# Nanobody variants against MTC2

The target is maintenance of telomere capping protein 2 (MTC2) from Saccharomyces cerevisiae.

Target sequence: MGDHNLPDFQTCLKFSVTAKKSFLCMYRDSVSKEKLASSMPSTCDIQLKRAINDAYPGGGIKVTVLNSTTASLDSLATTHVKEFEIVIIPDINSLLQPDQAKLVKIMRDCTVAIEKAQSTRIFIGVVHWNNPVQPSGAAKDGDEAGKPAPKTRIFLPTSLRMGAWLKHKFWFACAPPYLDFESSTESSINTRANNSIGMAEEEKQEPESKRSIILNEEANLNDVFVGSTVRRYILDIMVHLRTHRLTYNAKAGGVYTNSLDDVVLLSRLIGLHSGKMFVSPSHVKEASRWYFPMHLELVQRSSMDSSLLYGSDPNLVDEMLEKLAKIKCEEVNEFENPLFLESLVVKNVLSKVVPPV

Starting nanobody sequence: EVQLVESGGRLVRTGGSLRLSCAASGFTFSNYAMGWFRQAPGKEREVVAAISYSGGSTWHADFVKGRFTISRDNAKNTVYLQMNSLKPEDTAVYYCAAEPYFGTYEDWTYDYWGQGTQVTVSS

Backbone model:
Amino acid sequence: MGDHNLPDFQTCLKFSVTAKKSFLCMYRDSVSKEKLASSMPSTCDIQLKRAINDAYPGGGIKVTVLNSTTASLDSLATTHVKEFEIVIIPDINSLLQPDQAKLVKIMRDCTVAIEKAQSTRIFIGVVHWNNPVQPSGAAKDGDEAGKPAPKTRIFLPTSLRMGAWLKHKFWFACAPPYLDFESSTESSINTRANNSIGMAEEEKQEPESKRSIILNEEANLNDVFVGSTVRRYILDIMVHLRTHRLTYNAKAGGVYTNSLDDVVLLSRLIGLHSGKMFVSPSHVKEASRWYFPMHLELVQRSSMDSSLLYGSDPNLVDEMLEKLAKIKCEEVNEFENPLFLESLVVKNVLSKVVPPV
Amino acid sequence: EVQLVESGGRLVRTGGSLRLSCAASGFTFSNYAMGWFRQAPGKEREVVAAISYSGGSTWHADFVKGRFTISRDNAKNTVYLQMNSLKPEDTAVYYCAAEPYFGTYEDWTYDYWGQGTQVTVSS
Repeated sequence: MGDHNLPDFQTCLKFSVTAKKSFLCMYRDSVSKEKLASSMPSTCDIQLKRAINDAYPGGGIKVTVLNSTTASLDSLATTHVKEFEIVIIPDINSLLQPDQAKLVKIMRDCTVAIEKAQSTRIFIGVVHWNNPVQPSGAAKDGDEAGKPAPKTRIFLPTSLRMGAWLKHKFWFACAPPYLDFESSTESSINTRANNSIGMAEEEKQEPESKRSIILNEEANLNDVFVGSTVRRYILDIMVHLRTHRLTYNAKAGGVYTNSLDDVVLLSRLIGLHSGKMFVSPSHVKEASRWYFPMHLELVQRSSMDSSLLYGSDPNLVDEMLEKLAKIKCEEVNEFENPLFLESLVVKNVLSKVVPPV
Repeated sequence: EVQLVESGGRLVRTGGSLRLSCAASGFTFSNYAMGWFRQAPGKEREVVAAISYSGGSTWHADFVKGRFTISRDNAKNTVYLQMNSLKPEDTAVYYCAAEPYFGTYEDWTYDYWGQGTQVTVSS
């Protein structure tokens, strides 16, 4: 996984099911088309359901699609499902603030139910974002006589249109599922439906076999060792993120105390995925690249600019501006991460915090 | 330059209907939630309705629920307020506003405001 790329959906799904954590999936919309915005939820629903069924073909996970309306949220608050349930919210960042607050309460109740082993419901929030940055060629691309620099700023998209408390209910953000829908999405869905029927008969295994597989994954995760020096390393990263000049100090930069537990858990998953029964500093670095960009609260407006109180690091600001200025229109078409600036801050912190031996 | 320009406010009889429009320019309209607010003389400004950036979610204040409908047309950079079954207490200056994060009913979160259009409902 590259410094500038969101992690892949399949790995994020497996980690999140194993850890019983909710996550975001980032879908880029076309900037200019109202029609595309209105049609995207149904397309993402199909892609996500297909990817979940590919990962868990035995039917042990119930997938529910929740429309982003107040009535759908009220219905969700009153339903209880016995199976492991994944709720897809196809347009989570279209919810208005009162509905976002309602969702936070619902998700809090689901977390308590998981802790009490009463039910398991996790959420996949689909964030639709468009790139408000028009590739402008930046003021540093060249000095063309008499031609003003393009007026479009080269910044990543504005906030995800999610309140901080809602964002904190999701532990990371991922790329959309691998896309072979161009080849035969409808055919793949039909084949899976037929295979699901055949898979159920073919396996002929009792429900306890499926539950046993899930329990074995949890048991392996709990056996992954985390040393005290590794935990201190995570805390050092969190302190550097909280005090970073580009983070908004009034909100602790978006890095709260509960982030430790999540990063430890994600580090264990990364270690286990790599075949290790212990967490190394490299696992912590990778977990940090997954976790923190989605949670960071950067200074994005002059009213939020705490650097005026403590002096800014002009080298870091210049580094970020130079990277933005060097992105040309063609290169921007390949950029798929709305958290690019946040990822640069995390990369900077990871380069400065000394890992344990 | 960001501009929000309301239009359509006029004198209407009780029970009548009116449609307000707000034309937006100078920012990427499809990235903003929009709200309608009103202020009667001597009263504080209050939220009437809000709509998400895509139009997928709407909210209406209880005092207008069932009578007013907010909508938007992102192709035309315009937000609308359809006002039915008008009452004298609906008399106010109506403002549209834009919020770049997510729609709220708190007026202080809105970055951009129009100049307002007067709606008068006679008995």

All structures and binding outcomes here come from computation, and none has been measured.

## 1. F102L+Y105L

Both mutations lie in the binder's CDR3, whose original contacts are unknown because the starting design cannot be placed reliably. Predicted affinity increases relative to the start, and this variant becomes the current lead.

With each chain numbered sequentially, L102 rests against target R161, M162 and G163 and forms a backbone-to-backbone hydrogen bond with target Q97. L105 lies on target P98. Leucine may fit better than an aromatic ring at one or both sites, but their effects are not separated.

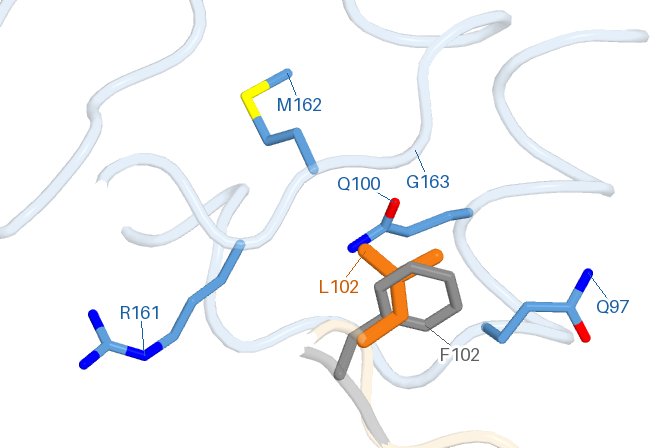
F102L near target Q97, Q100 and R161–G163, with the earlier binder superposed on the new pose (old side chain gray, new orange, target residues blue). Each close-up shows one of several predicted models, with close polar atoms joined by dashes; the text follows the consensus of the predictions, so the two can differ.

## 2. L102F+E106R+D107S

In CDR3, L102 touches target Q97 and R161–G163, while E106 and D107 have no lasting partners. This variant is computed to bind comparably to the current lead, which stays.

F102 keeps those contacts and adds packing against target Q97 and Q100 as the binder shifts. The site apparently has room for a ring, and the charge changes seem to matter little because R106 and S107 also stay unengaged.

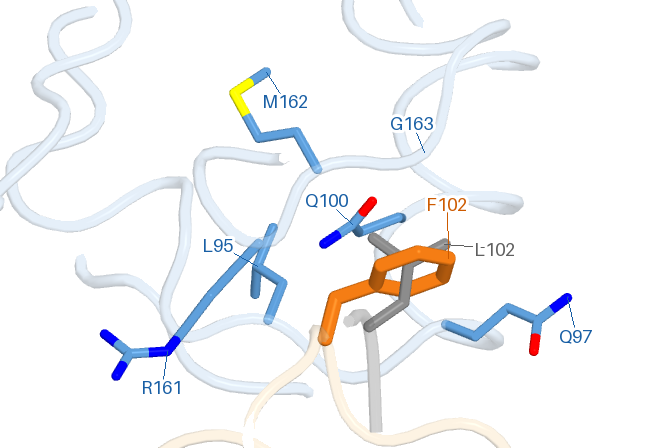
L102F with target L95, Q97, Q100 and R161–G163.

## 3. L102F+L105V

These mutations replace the CDR3 leucines that cover target R161–G163 and P98. In simulations of the complex, the variant is predicted to bind less favorably than the current lead and is dropped.

No dependable binding geometry emerges. Since variant 2 tolerates F102, suspicion falls on V105, which may be too short to cover target P98.

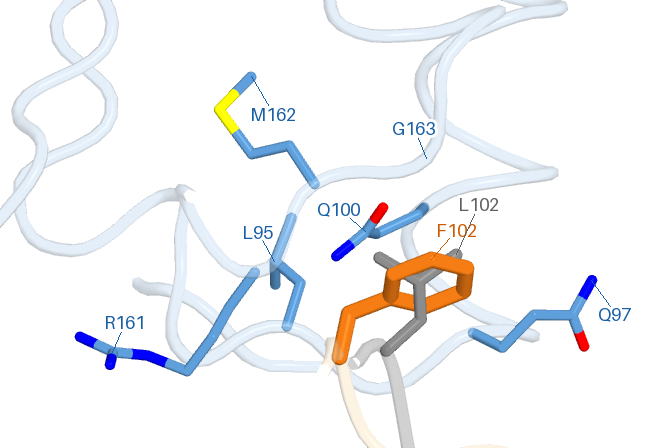
L102F shown beside target L95, Q97, Q100 and R161–G163.

## 4. Y53L

Y53 in CDR2 hydrogen-bonds to target N93 and lies against N93, S94 and R161. With leucine there, predicted affinity matches that of the current lead, so tyrosine stays.

L53 makes no persistent contact, and the binder moves. Its S52 loses target S94, and its L102 loses target M162. In exchange, binder G56 and S57 hydrogen-bond to the backbone of target T70 and L96, respectively, and binder N31 meets target K33. The gains plausibly offset the losses.

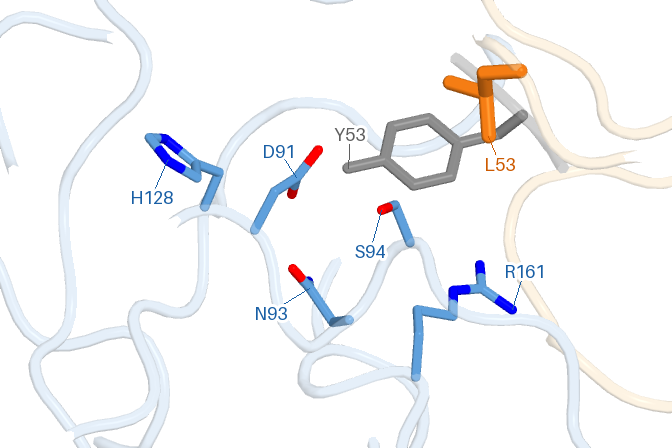
Y53L with target D91, N93, S94, H128 and R161.

## 5. L102F+G103A

L102 sits on target R161–G163, and its CDR3 neighbor G103 grazes target L96 and Q97. The computed binding of this variant compares unfavorably with the current lead, and neither mutation is kept.

The binder's placement becomes uncertain. Glycine may allow a close approach or a backbone shape that alanine hinders, although G103A is not tested alone.

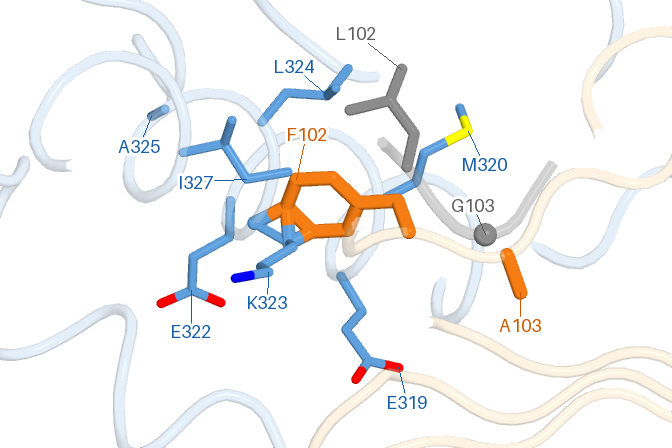
L102F+G103A, with the earlier binder superposed on the new pose, near target E319, M320, E322–A325 and I327.

## 6. A33N

A33 in CDR1 has no consistent contact with the target. In simulations, the A33N variant is predicted to bind far more favorably than the current lead and replaces it.

N33 reaches target L96, and the binder resettles. Its S57 hydrogen-bonds to the backbone of target L96, its T58 backbone bonds to target T70, and its W59 meets target P98. Binder S52 gives up packing against target S94. The longer side chain probably fills a gap and helps seat CDR2, which would spread the benefit beyond the mutated site.

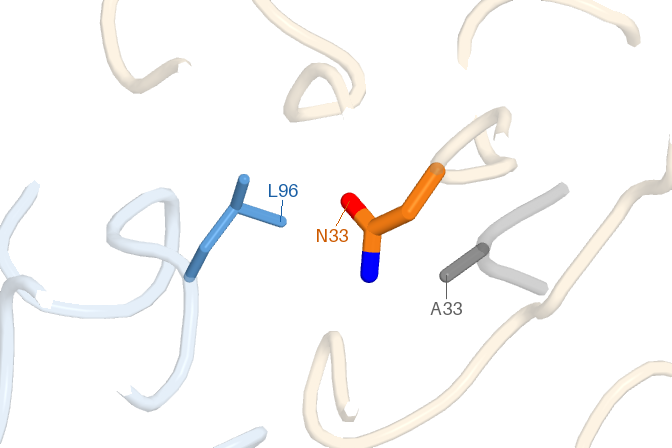
A33N beside target L96.

## 7. T104S+W108K

In CDR3, T104 brushes target Q97, and the W108 backbone hydrogen-bonds to target K151. Modelled affinity is level with the current lead, which is retained.

S104 hydrogen-bonds to target Q97, while K108 holds no stable contact. Binder Y32 gains a hydrogen bond and packing with target R153, and binder S52 again rests on target S94. However, binder S57 leaves target L95, and the T58 bond to target T70 disappears. The trade appears roughly even.

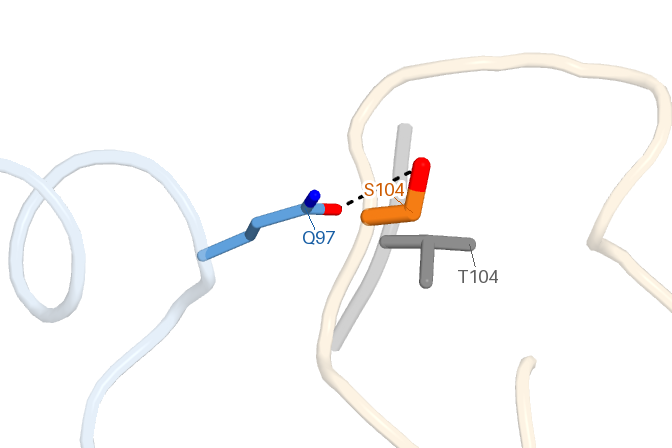
T104S beside target Q97.

## 8. N33E+L102F

Binder N33 contacts target L96, and binder L102 contacts target R161–G163. Computationally, this pair of mutations compares very unfavorably with the current lead and is set aside.

The complex has no well-defined arrangement. Given the earlier tolerance of F102, glutamate is the likelier cause, since burying a charge beside nonpolar target L96 would be costly.

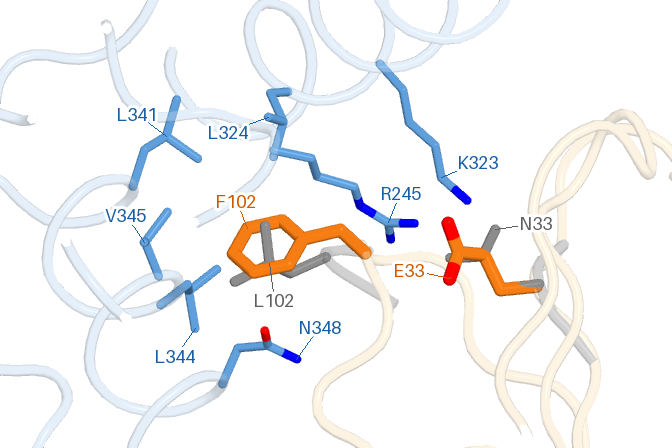
N33E+L102F, with the earlier binder superposed on the new pose, near target R245, K323, L324, L341, L344, V345 and N348.

## 9. N31D+T58Y

N31 in CDR1 and T58 in CDR2 hydrogen-bond through their backbones to target R161 and T70, respectively. From the simulations, the variant is expected to bind about as favorably as the current lead and is not adopted.

Both bonds survive a shift in pose. D31 adds a salt bridge to target K33, and Y58 leans on target T70. Binder T28 also meets target K33, and binder R45 pairs with target E144, while binder L102 loses target G163. The contacts do not explain why these additions bring no net gain.

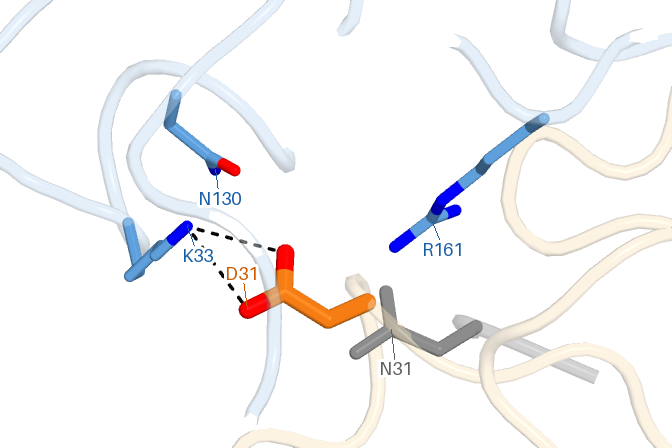
N31D with target K33, N130 and R161.

## 10. N33H+L102F

The mutations replace binder N33, on target L96, and binder L102, on target R161–G163. Predicted affinity probably decreases relative to the current lead, which stands.

In an altered pose, H33 touches target S94 and L96, while F102 keeps target R161 and M162 but loses G163. Histidine may be too bulky to seat the binder as asparagine does, though F102 could contribute.

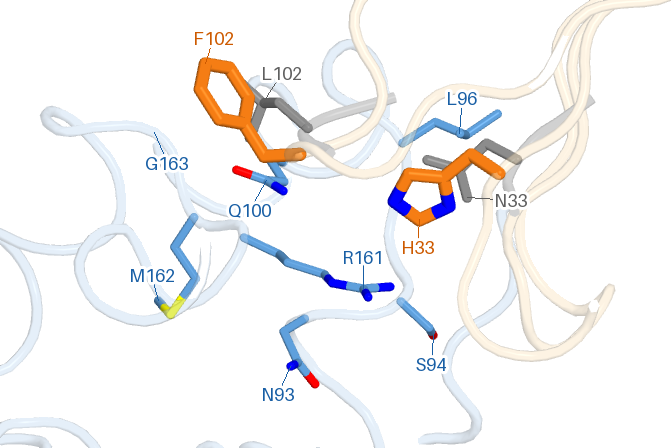
N33H+L102F with target N93, S94, L96, Q100 and R161–G163.

## 11. N33A+L102F+G103D

Binder N33 and L102 rest on target L96 and R161–G163, and binder G103 now shares a backbone hydrogen bond with target Q97. The variant is computed to bind much less well than the current lead and is discarded.

No trustworthy pose remains. Alanine undoes the mutation from variant 6, and aspartate may crowd the backbone pairing with target Q97. The individual costs cannot be separated.

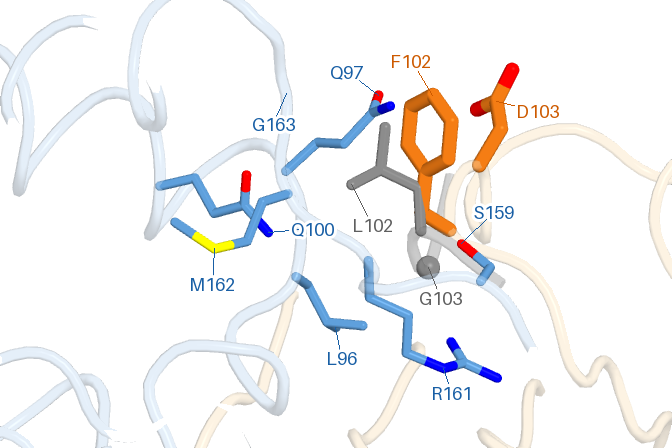
L102F+G103D with target L96, Q97, Q100, S159 and R161–G163.

## 12. G35A+S54T+T58Y+Y112H

In CDR2, S54 lightly touches target D91 and S94, and the T58 backbone bonds to target T70. G35 in CDR1 and Y112 in CDR3 make no sustained contact. In simulations, the variant is predicted to bind more favorably than the current lead, and all four mutations carry forward.

The pose adjusts, with T54 against target S94 and Y58 against target T70, its backbone bond intact. A35 and H112 remain unengaged. The added CDR2 packing may help, but T58Y brings no net gain alongside N31D in variant 9, and indirect effects of A35 or H112 are possible.

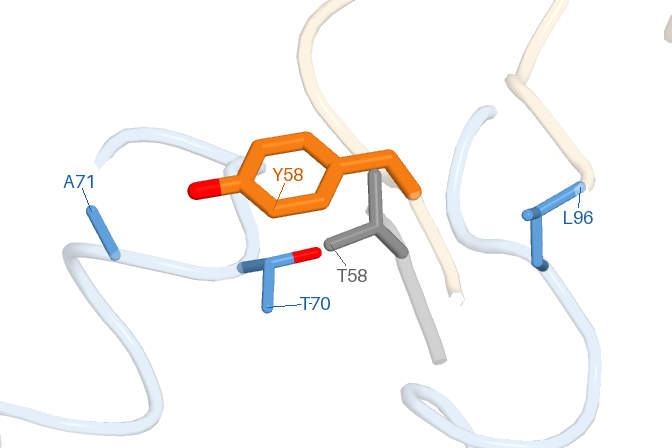
T58Y with target T70, A71 and L96.

## 13. A50W

A50 in CDR2 only just reaches target L96. With tryptophan there, predicted affinity falls sharply relative to the current lead, so alanine stays.

The binder can no longer be placed with confidence. The large indole ring probably takes up space that target L96 needs.

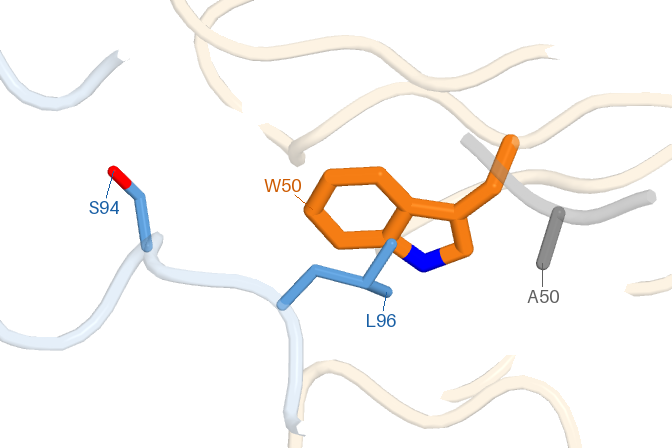
A50W with target S94 and L96.

## 14. L102N

Binder L102 lies on target R161 and M162 and pairs its backbone with that of target Q97. The binder carrying L102N is computed to bind comparably to the current lead, and leucine is kept.

N102 retains the packing and hydrogen-bonds to target Q97 and, through its backbone, to target Q100. As the pose shifts, binder N31 bonds to target N130, and binder N31 and Y32 meet target V133. These contacts may compensate for the loss of leucine's nonpolar surface.

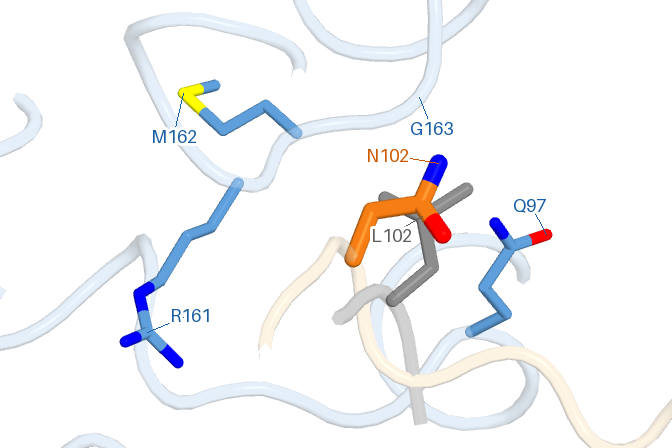
L102N with target Q97 and R161–G163.

## Final design and what the target favors

Variant 12 is the best design overall and is predicted to bind far better than the start, in a confidently modelled pose. It carries A33N+G35A+S54T+T58Y+F102L+Y105L+Y112H.

Final sequence: EVQLVESGGRLVRTGGSLRLSCAASGFTFSNYNMAWFRQAPGKEREVVAAISYTGGSYWHADFVKGRFTISRDNAKNTVYLQMNSLKPEDTAVYYCAAEPYLGTLEDWTYDHWGQGTQVTVSS

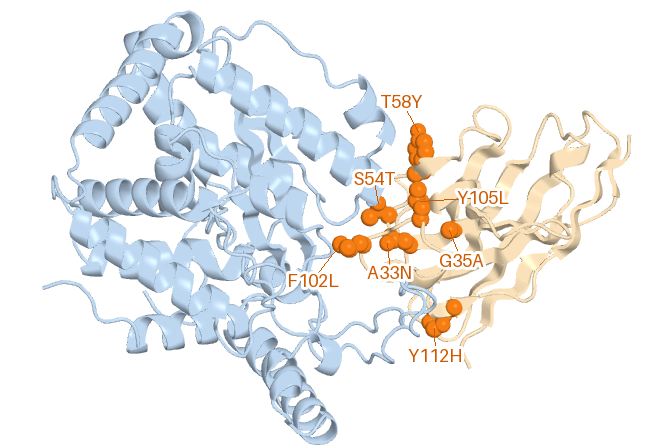
The whole final complex, with the target pale blue, the binder pale orange and side chains that differ from the start as orange spheres.

The predictions favor a binder that covers the target's loop-to-helix stretch from S94 to D99, along with T70 and the R161–M162 loop. Backbone hydrogen bonds run throughout, from binder G56 and Y58 to target T70, from binder L102 and G103 to target Q97, and from binder N31 and P100 to target R161. The binder's small hydroxyl residues S52 and S57 bond to the target backbone at S94 and L96.

The clearest side-chain preferences surround target L96, where the models favor a modest, neutral asparagine at binder position 33 and a small residue at 50. Less directly, they support glycine at 103, leucine at 105 joining binder W59 on target P98, and threonine at 54 with tyrosine at 58. Binder position 102 is permissive, with leucine, asparagine and, in one combination, phenylalanine faring similarly. Position 53 accepts tyrosine or leucine.

The predictions argue against bulk at binder position 50 and, from combined mutations only, against glutamate or histidine at 33, alanine or aspartate at 103, and valine at 105. They appear to reward a close fit around target L96–P98 more than extra salt bridges elsewhere.